# Shaping a minibinder for translation initiation factor IF-1

The target, IF-1 from a Limisphaerales bacterium: MLPADTCRVGAVIVKTLAPGVWQVALPNGHRLVARVRRRELDRAAAAGLGPGSPVEVWVTPGDMSQGLVIFETQNQLKA

The starting minibinder, 82 residues long: PSLEEKIEEAIKILAKYGKHLSKREMERHIRAIRKAEAITIREDKDGAVLILRIRLDNGSHIEVTIRMTKKRVPTEMKVLKQ

Predicted complex (target, then binder):
């Protein structure tokens, strides 16, 4: 479910703005507001996301002011 | 050609090769094209590629690659350093 106009980008949470809503920073220092979908609020809270947490965000290049935090695979990087 | 001419050309290319995109996807691509400070356009027999350089609020850049083939292909982004 990745629309053709949507890109994945890694970011780090800088600041909590509200439950499930954060300011994040990209590797080049650009900041944007990232949020989870409502149905993922409990999952985000259980993960303990906050300042310093690495996240992956879906963004659209035409609007780099906001993005959607995604939860890929929760299992280890390698097994 | 001027940036405005490249923008117009890119939008025409998007319309020509992007017929399988939804209206919403088309509108979002156009928004990205209009924000680009540099645009590269490649056409071949199988489709087209747009490469956009977009400047962000902090002065850094992203490079966005939009591939328009018969298959749905995700748009790619490189986050460039200042």
């Amino acid at each position: 479910m990745l629309p053709a106009d949507t890109c994945r980008v890694g970011a780090v949470i800088v600041k909590t703005l509200a439950p499930g809503v954060w300011q994040v920073a990209l590797p080049n220092g650009h900041r944007l507001v990232a949020r989870v979908r409502r149905r993922e609020l409990d999952r985000a809270a259980a993960a303990g996301l906050g300042p310093g947490s690495p996240v992956e965000v879906w963004v659209t290049p035409g609007d780099m002011s906001q993005g959607l935090v995604i939860f890929e695979t929760q299992n280890q990087l390698k097994a | 050609p001027s940036l405005e001419e490249k923008i117009e050309e890119a939008i025409k290319i998007l319309a020509k090769y992007g017929k399988h995109l939804s209206k919403r996807e088309m509108e979002r691509h156009i928004r990205a094209i209009r924000k680009a400070e540099a645009i590269t356009i490649r056409e071949d027999k199988d489709g087209a590629v747009l490469i956009l350089r977009i400047r962000l609020d902090n002065g850094s850049h992203i490079e966005v690659t939009i591939r328009m083939t018969k298959k749905r292909v995700p748009t790619e982004m490189k986050v460039l350093k200042q």

The site includes the target's N-terminal stretch around A4, D5 and C7, its L26–H30 segment, and its V59–M64 segment. The binder meets it with helix 2, strands 2 to 4 and nearby loops. Residues belong to the binder unless labelled as the target's.

All structures here are computer models, and every effect on binding is predicted from them, not measured. Each mutant is compared with the incumbent, the best design so far.

## 1. R31->S/M77->F

R31 in helix 2 rests against target G62, while M77 in strand 4 touches target C7, V59, P61 and M64. The pair is predicted to be very harmful, and no reliable complex emerges. A rigid ring may fit poorly where flexible methionine lay, though the shortened residue 31 could also contribute.

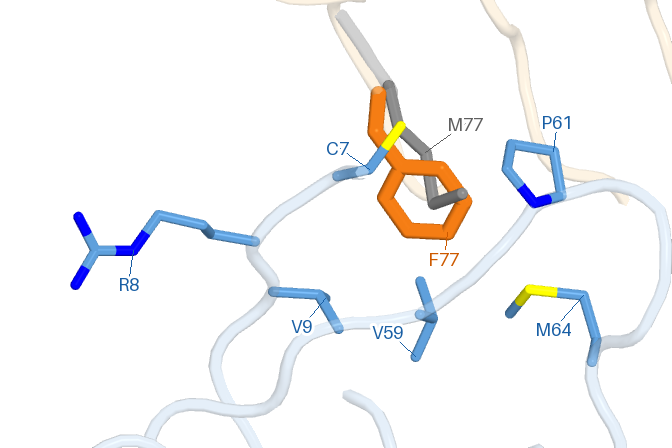
M77->F near target C7, V59, P61 and M64, with the old side chain gray, the new one orange and target residues blue. The close-ups each come from a single predicted structure, whose polar contacts are dashed; only those that persist from model to model count as bonds in the text.

## 2. L21->Y/V64->I/L80->M

Loop residue L21 grazes target A4, V64 in strand 3 meets target P61, and the backbone of loop residue L80 hydrogen-bonds to target N28. Predicted binding is much weaker. Y21 leans on target A4 and I64 keeps its contact, but M80 loses the hydrogen bond, suggesting an unfavorable shift of its loop.

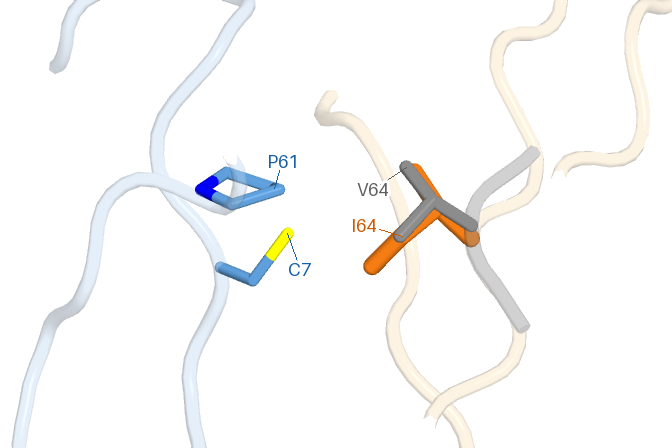
V64->I beside target C7 and P61.

## 3. K35->R/D57->N/V73->P

K35 in helix 2 hydrogen-bonds to the backbone of target G62. Loop residue D57 brushes target H30, and V73 in strand 4 has no lasting partner. The mutations are expected to reduce affinity sharply. R35 actually adds a bond to the target P61 backbone, so the contacts offer little explanation. Proline, lacking an amide hydrogen, may disturb the strand.

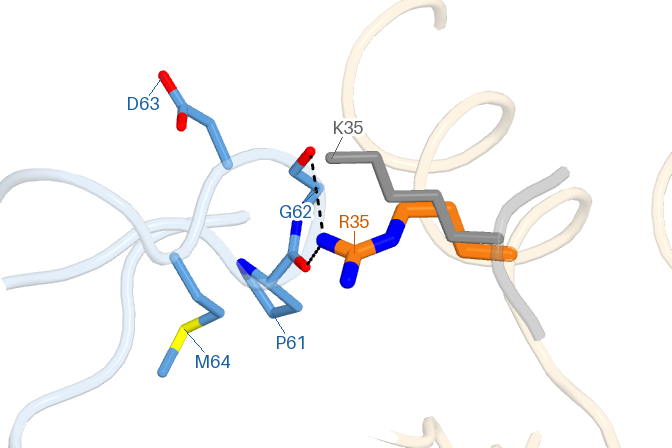
K35->R beside target P61 through M64.

## 4. E25->F/D57->N

E25 in helix 2 hydrogen-bonds to the target A4 backbone, despite lying near the like charge of target D5. D57 skims target H30. This mutant's predicted binding is far weaker, and its placement is uncertain. Phenylalanine removes the charge repulsion but cannot supply the hydrogen bond, which may matter more.

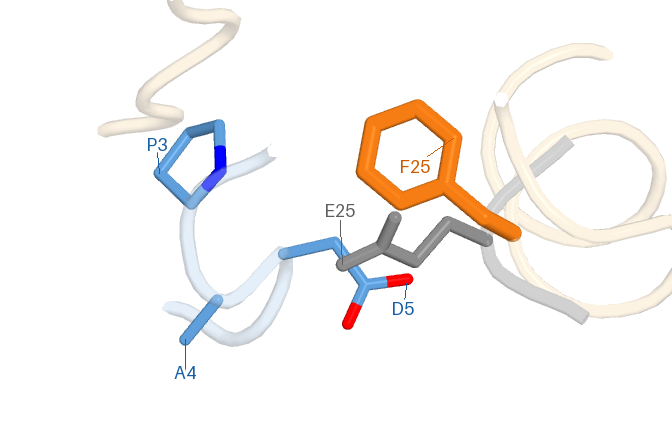
E25->F near target P3, A4 and D5.

## 5. K35->R/L56->I/V64->A

K35 bonds to target G62, L56 in strand 2 lies against target H30 and M64, and V64 touches target P61. The combination is predicted to be strongly harmful. All three replacements keep those partners, and I62 and R72 gain contacts, but N58 and S60 lose their hydrogen bonds to target N28. Altered packing may displace the sheet without providing substitute bonds.

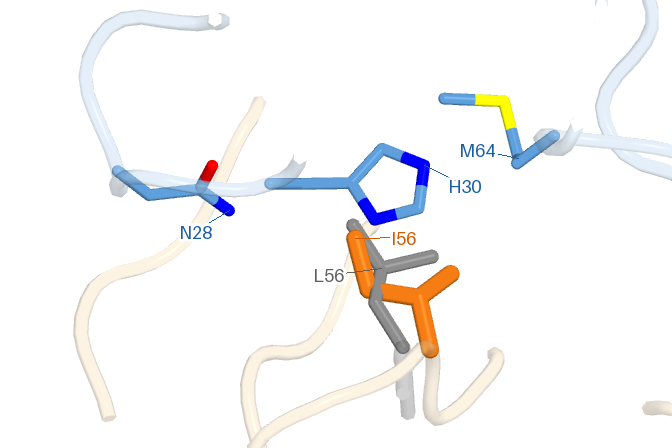
L56->I beside target N28, H30 and M64.

## 6. N58->Y/E76->P/L80->F

Loop residue N58 hydrogen-bonds to the target N28 backbone and touches target H30. E76 in strand 4 grazes target C7, and L80 bonds to target N28. A large reduction in affinity is expected, and modelling finds no dependable binding mode. Proline could disrupt strand 4, or tyrosine could crowd the loop.

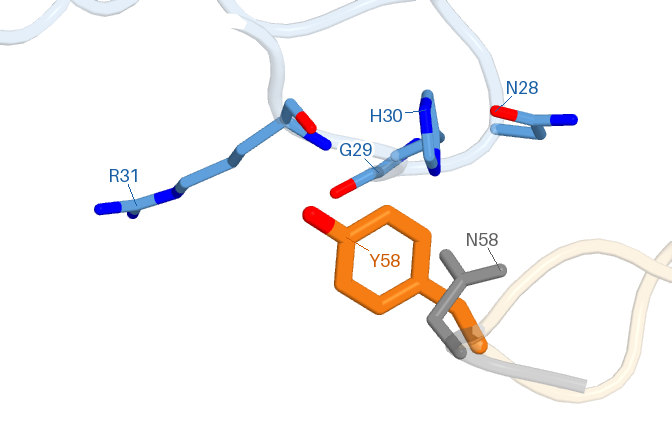
N58->Y, laid onto the earlier design's pose, near target N28, G29 and H30.

## 7. N58->Q/L80->Y

N58 and L80 both hydrogen-bond to target N28. Replacing them is predicted to be harmless, with no clear gain, so the incumbent stays. Y80 keeps its backbone bond, while Q58 disengages and S60 loses its bond to target N28. New bonds from D57 to target H30 and from the H61 backbone to target N28 probably compensate.

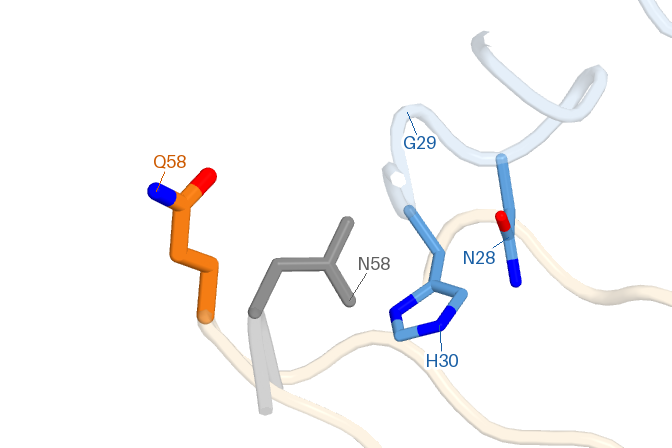
N58->Q beside target N28, G29 and H30.

## 8. H61->Q/V64->W/T75->H

In strand 3, H61 brushes target N28 and V64 meets target P61. T75 in strand 4 hydrogen-bonds to the target A4 backbone and touches target C7. Predicted binding becomes much weaker, with no trustworthy docking arrangement. Two bulky rings replacing compact side chains may hold the sheet away from the target.

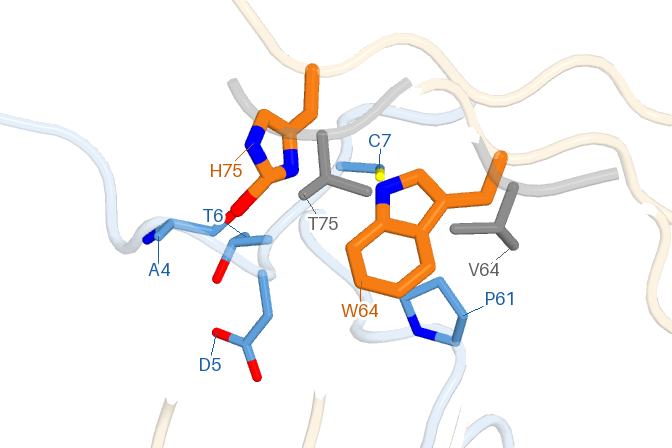
T75->H and V64->W near target A4, C7 and P61.

## 9. R28->F/L56->I/L80->N

R28 in helix 2 forms a salt bridge with target D5 and touches target T60. L56 contacts target H30 and M64, and L80 bonds to target N28. These mutations are predicted to be severely harmful, leaving the complex poorly defined. Phenylalanine cannot pair with an acid, a plausible cause, although I56 also appeared in the much weaker mutant 5.

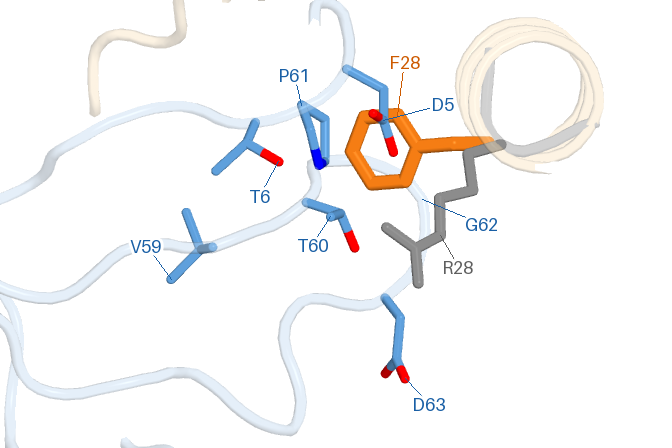
R28->F, laid onto the earlier design's pose, near target D5 and T60.

## 10. E25->R/R28->K

E25 bonds to the target A4 backbone, and R28 pairs with target D5. The swap is expected to reduce affinity greatly, and no convincing complex forms. Although more positive charge seems suited to target D5, the geometry of the original side chains may count for more.

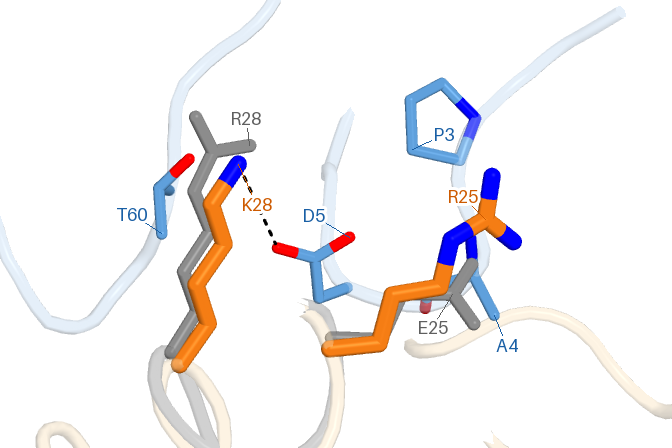
E25->R and R28->K near target A4, D5 and T60.

## 11. E9->R/H29->L/M77->L

E9 in helix 1 has no lasting target contact, and H29 in helix 2 touches target D5. M77 lies among target C7, V59, P61 and M64. The trio is predicted to be helpful and becomes the incumbent.

R9 stays clear of the target, while L29 reaches both target A4 and D5. L77 retains only target C7 and M64, and the H61 backbone gains a bond to target N28. The leucines may seat better against nonpolar surface, but their contributions cannot be separated.

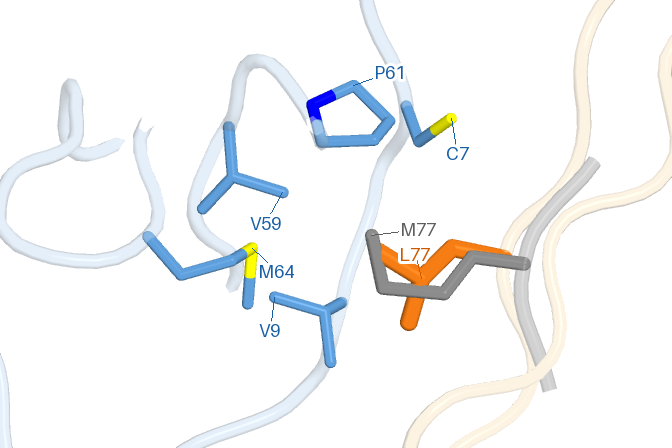
M77->L near target C7, V9, V59, P61 and M64.

## 12. I54->M/L56->S/L77->Y

I54 in strand 2 grazes target P61, while L56 touches target H30 and M64, and L77 meets target C7 and M64. Predicted binding is far weaker, and the binder finds no settled position. Serine strips away nonpolar surface, and tyrosine, like phenylalanine earlier, may be too bulky at 77.

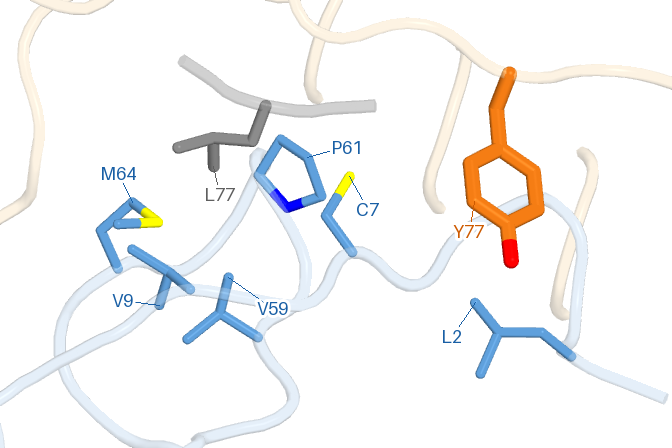
L77->Y, laid onto the earlier design's pose, near target C7, V9, P61 and M64.

## 13. Y17->F/R34->K/Q82->N

Y17 in helix 1, R34 in helix 2 and terminal Q82 all lack persistent target contacts. Together the mutations are expected to enhance affinity, and all are carried forward. Their only new contact is a glancing one between N82 and target N28, too little to explain the gain.

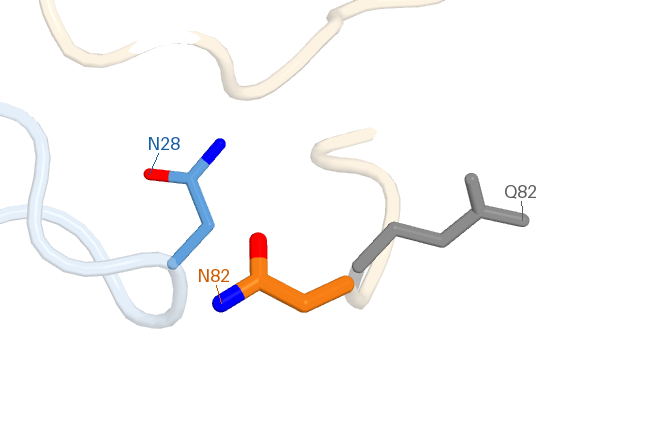
Q82->N beside target N28.

## 14. E25->R/L56->K/K81->Q

E25 touches target P3 and bonds to target A4, L56 contacts target H30 and M64, and loop residue K81 has no regular partner. The set is predicted to be very harmful and yields no credible complex. Glutamate's hydrogen bond may again be missed, and lysine brings charge to a spot beside nonpolar target M64.

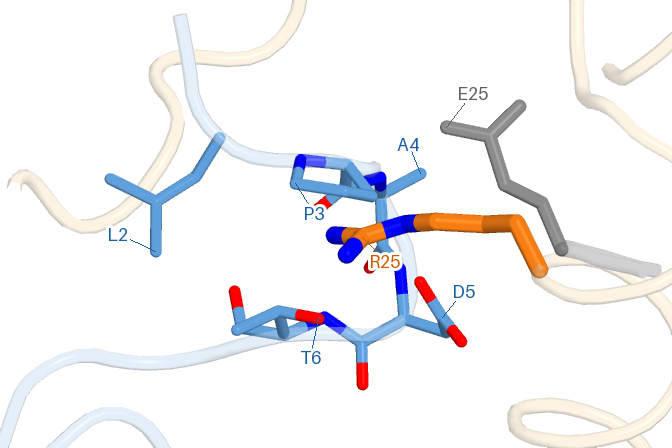
E25->R, laid onto the earlier design's pose, near target P3, A4 and D5.

## 15. S60->G/P74->E

S60 in strand 3 touches and hydrogen-bonds to target N28, while P74 in strand 4 makes no sustained target contact. Predicted binding is stronger, making this mutant the incumbent.

G60 only brushes target N28, and E74 stays off the target. V73 now meets target A4, E25 trades target P3 for D5, and R72 leaves target M1. Removing proline may let strand 4 settle closer, or glycine may allow the sheet to adjust.

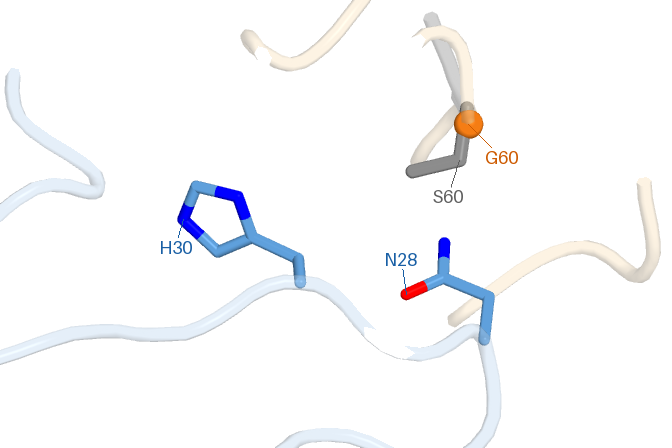
S60->G beside target N28 and H30.

## 16. R31->L/K35->R

Both helix residues touch target G62, and K35 also bonds to its backbone. The pair is predicted to be harmless but no improvement, and is not kept. Those contacts survive, suggesting some freedom in side-chain choice here. E25 regains target P3, while R28 loses its salt bridge, so that ion pair appears dispensable in this setting.

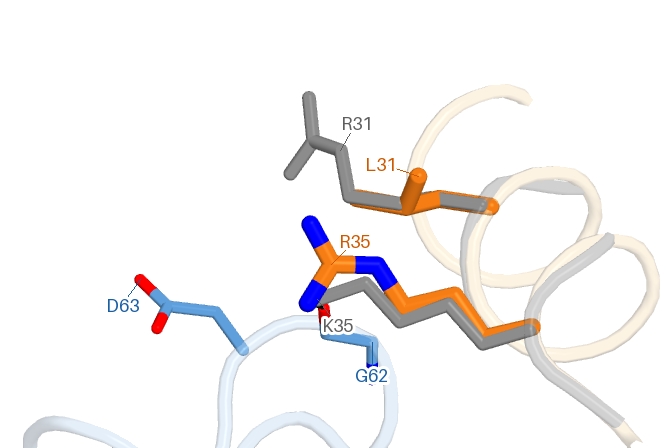
K35->R and R31->L beside target G62 and D63.

## 17. G60->S/H61->Q/V79->W

G60 skims target N28, the H61 backbone bonds to it, and V79 in strand 4 lies against target L26, P27 and N28. Affinity is expected to fall steeply. S60 restores its hydrogen bond and W79 additionally reaches target V9, but residues 61 and 80 both lose their backbone bonds to target N28. The large indole may pry this edge open.

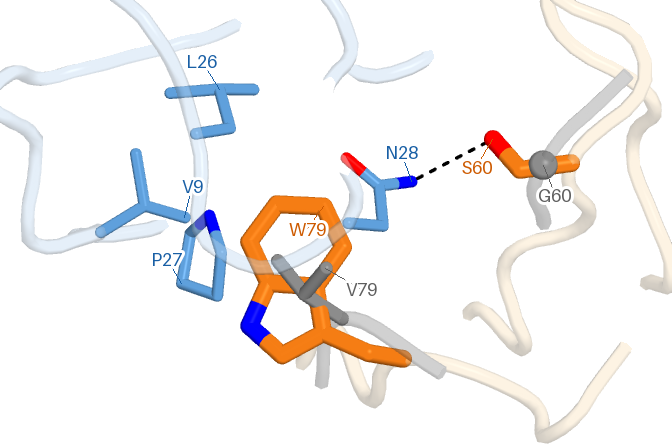
V79->W and G60->S near target V9, L26, P27 and N28.

## What this target wants from a binder

The best design is mutant 15, which carries E9->R/Y17->F/H29->L/R34->K/S60->G/P74->E/M77->L/Q82->N. Its modelled interface is confident, and its predicted binding is much stronger than that of the starting design.

Its sequence: PSLEEKIERAIKILAKFGKHLSKREMERLIRAIKKAEAITIREDKDGAVLILRIRLDNGGHIEVTIRMTKKRVETELKVLKN

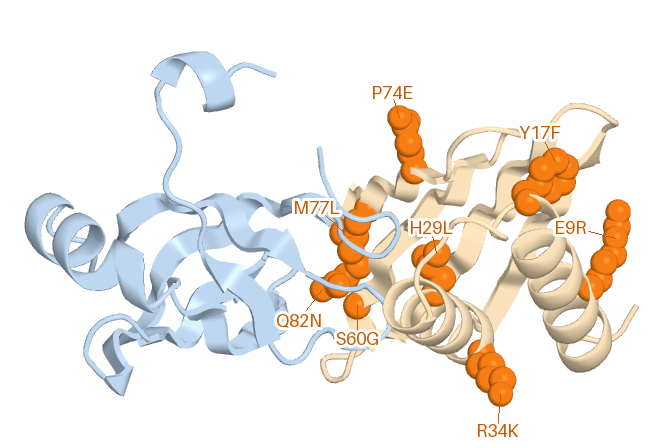
The whole final complex, with the target pale blue, the binder pale orange and side chains that differ from the start as orange spheres.

The predictions favor moderately sized aliphatic side chains across the sheet: L56, I62 and L77 against target M64, V64 against target P61, and V79 against target L26 and P27. On helix 2, L29 covers target A4 and D5, and A32 meets target P61.

Polar anchors surround this surface. The models favor E25 and T75 bonding to the target A4 backbone, R28 beside target D5, and lysine or arginine at 35 bonding to target G62. Target N28 is held by N58 and the backbones of residues 61 and 80, with glycine at 60. The bonds from side chains 58 and 60 appear replaceable.

The predictions argue against aromatic rings at 64, 77 and 79, polar residues at 56, replacing E25, and new prolines in strand 4. Because every mutant combines mutations, these are leads rather than isolated effects. An added contact alone is no assurance of stronger predicted binding, especially when backbone hydrogen bonds to target N28 are lost.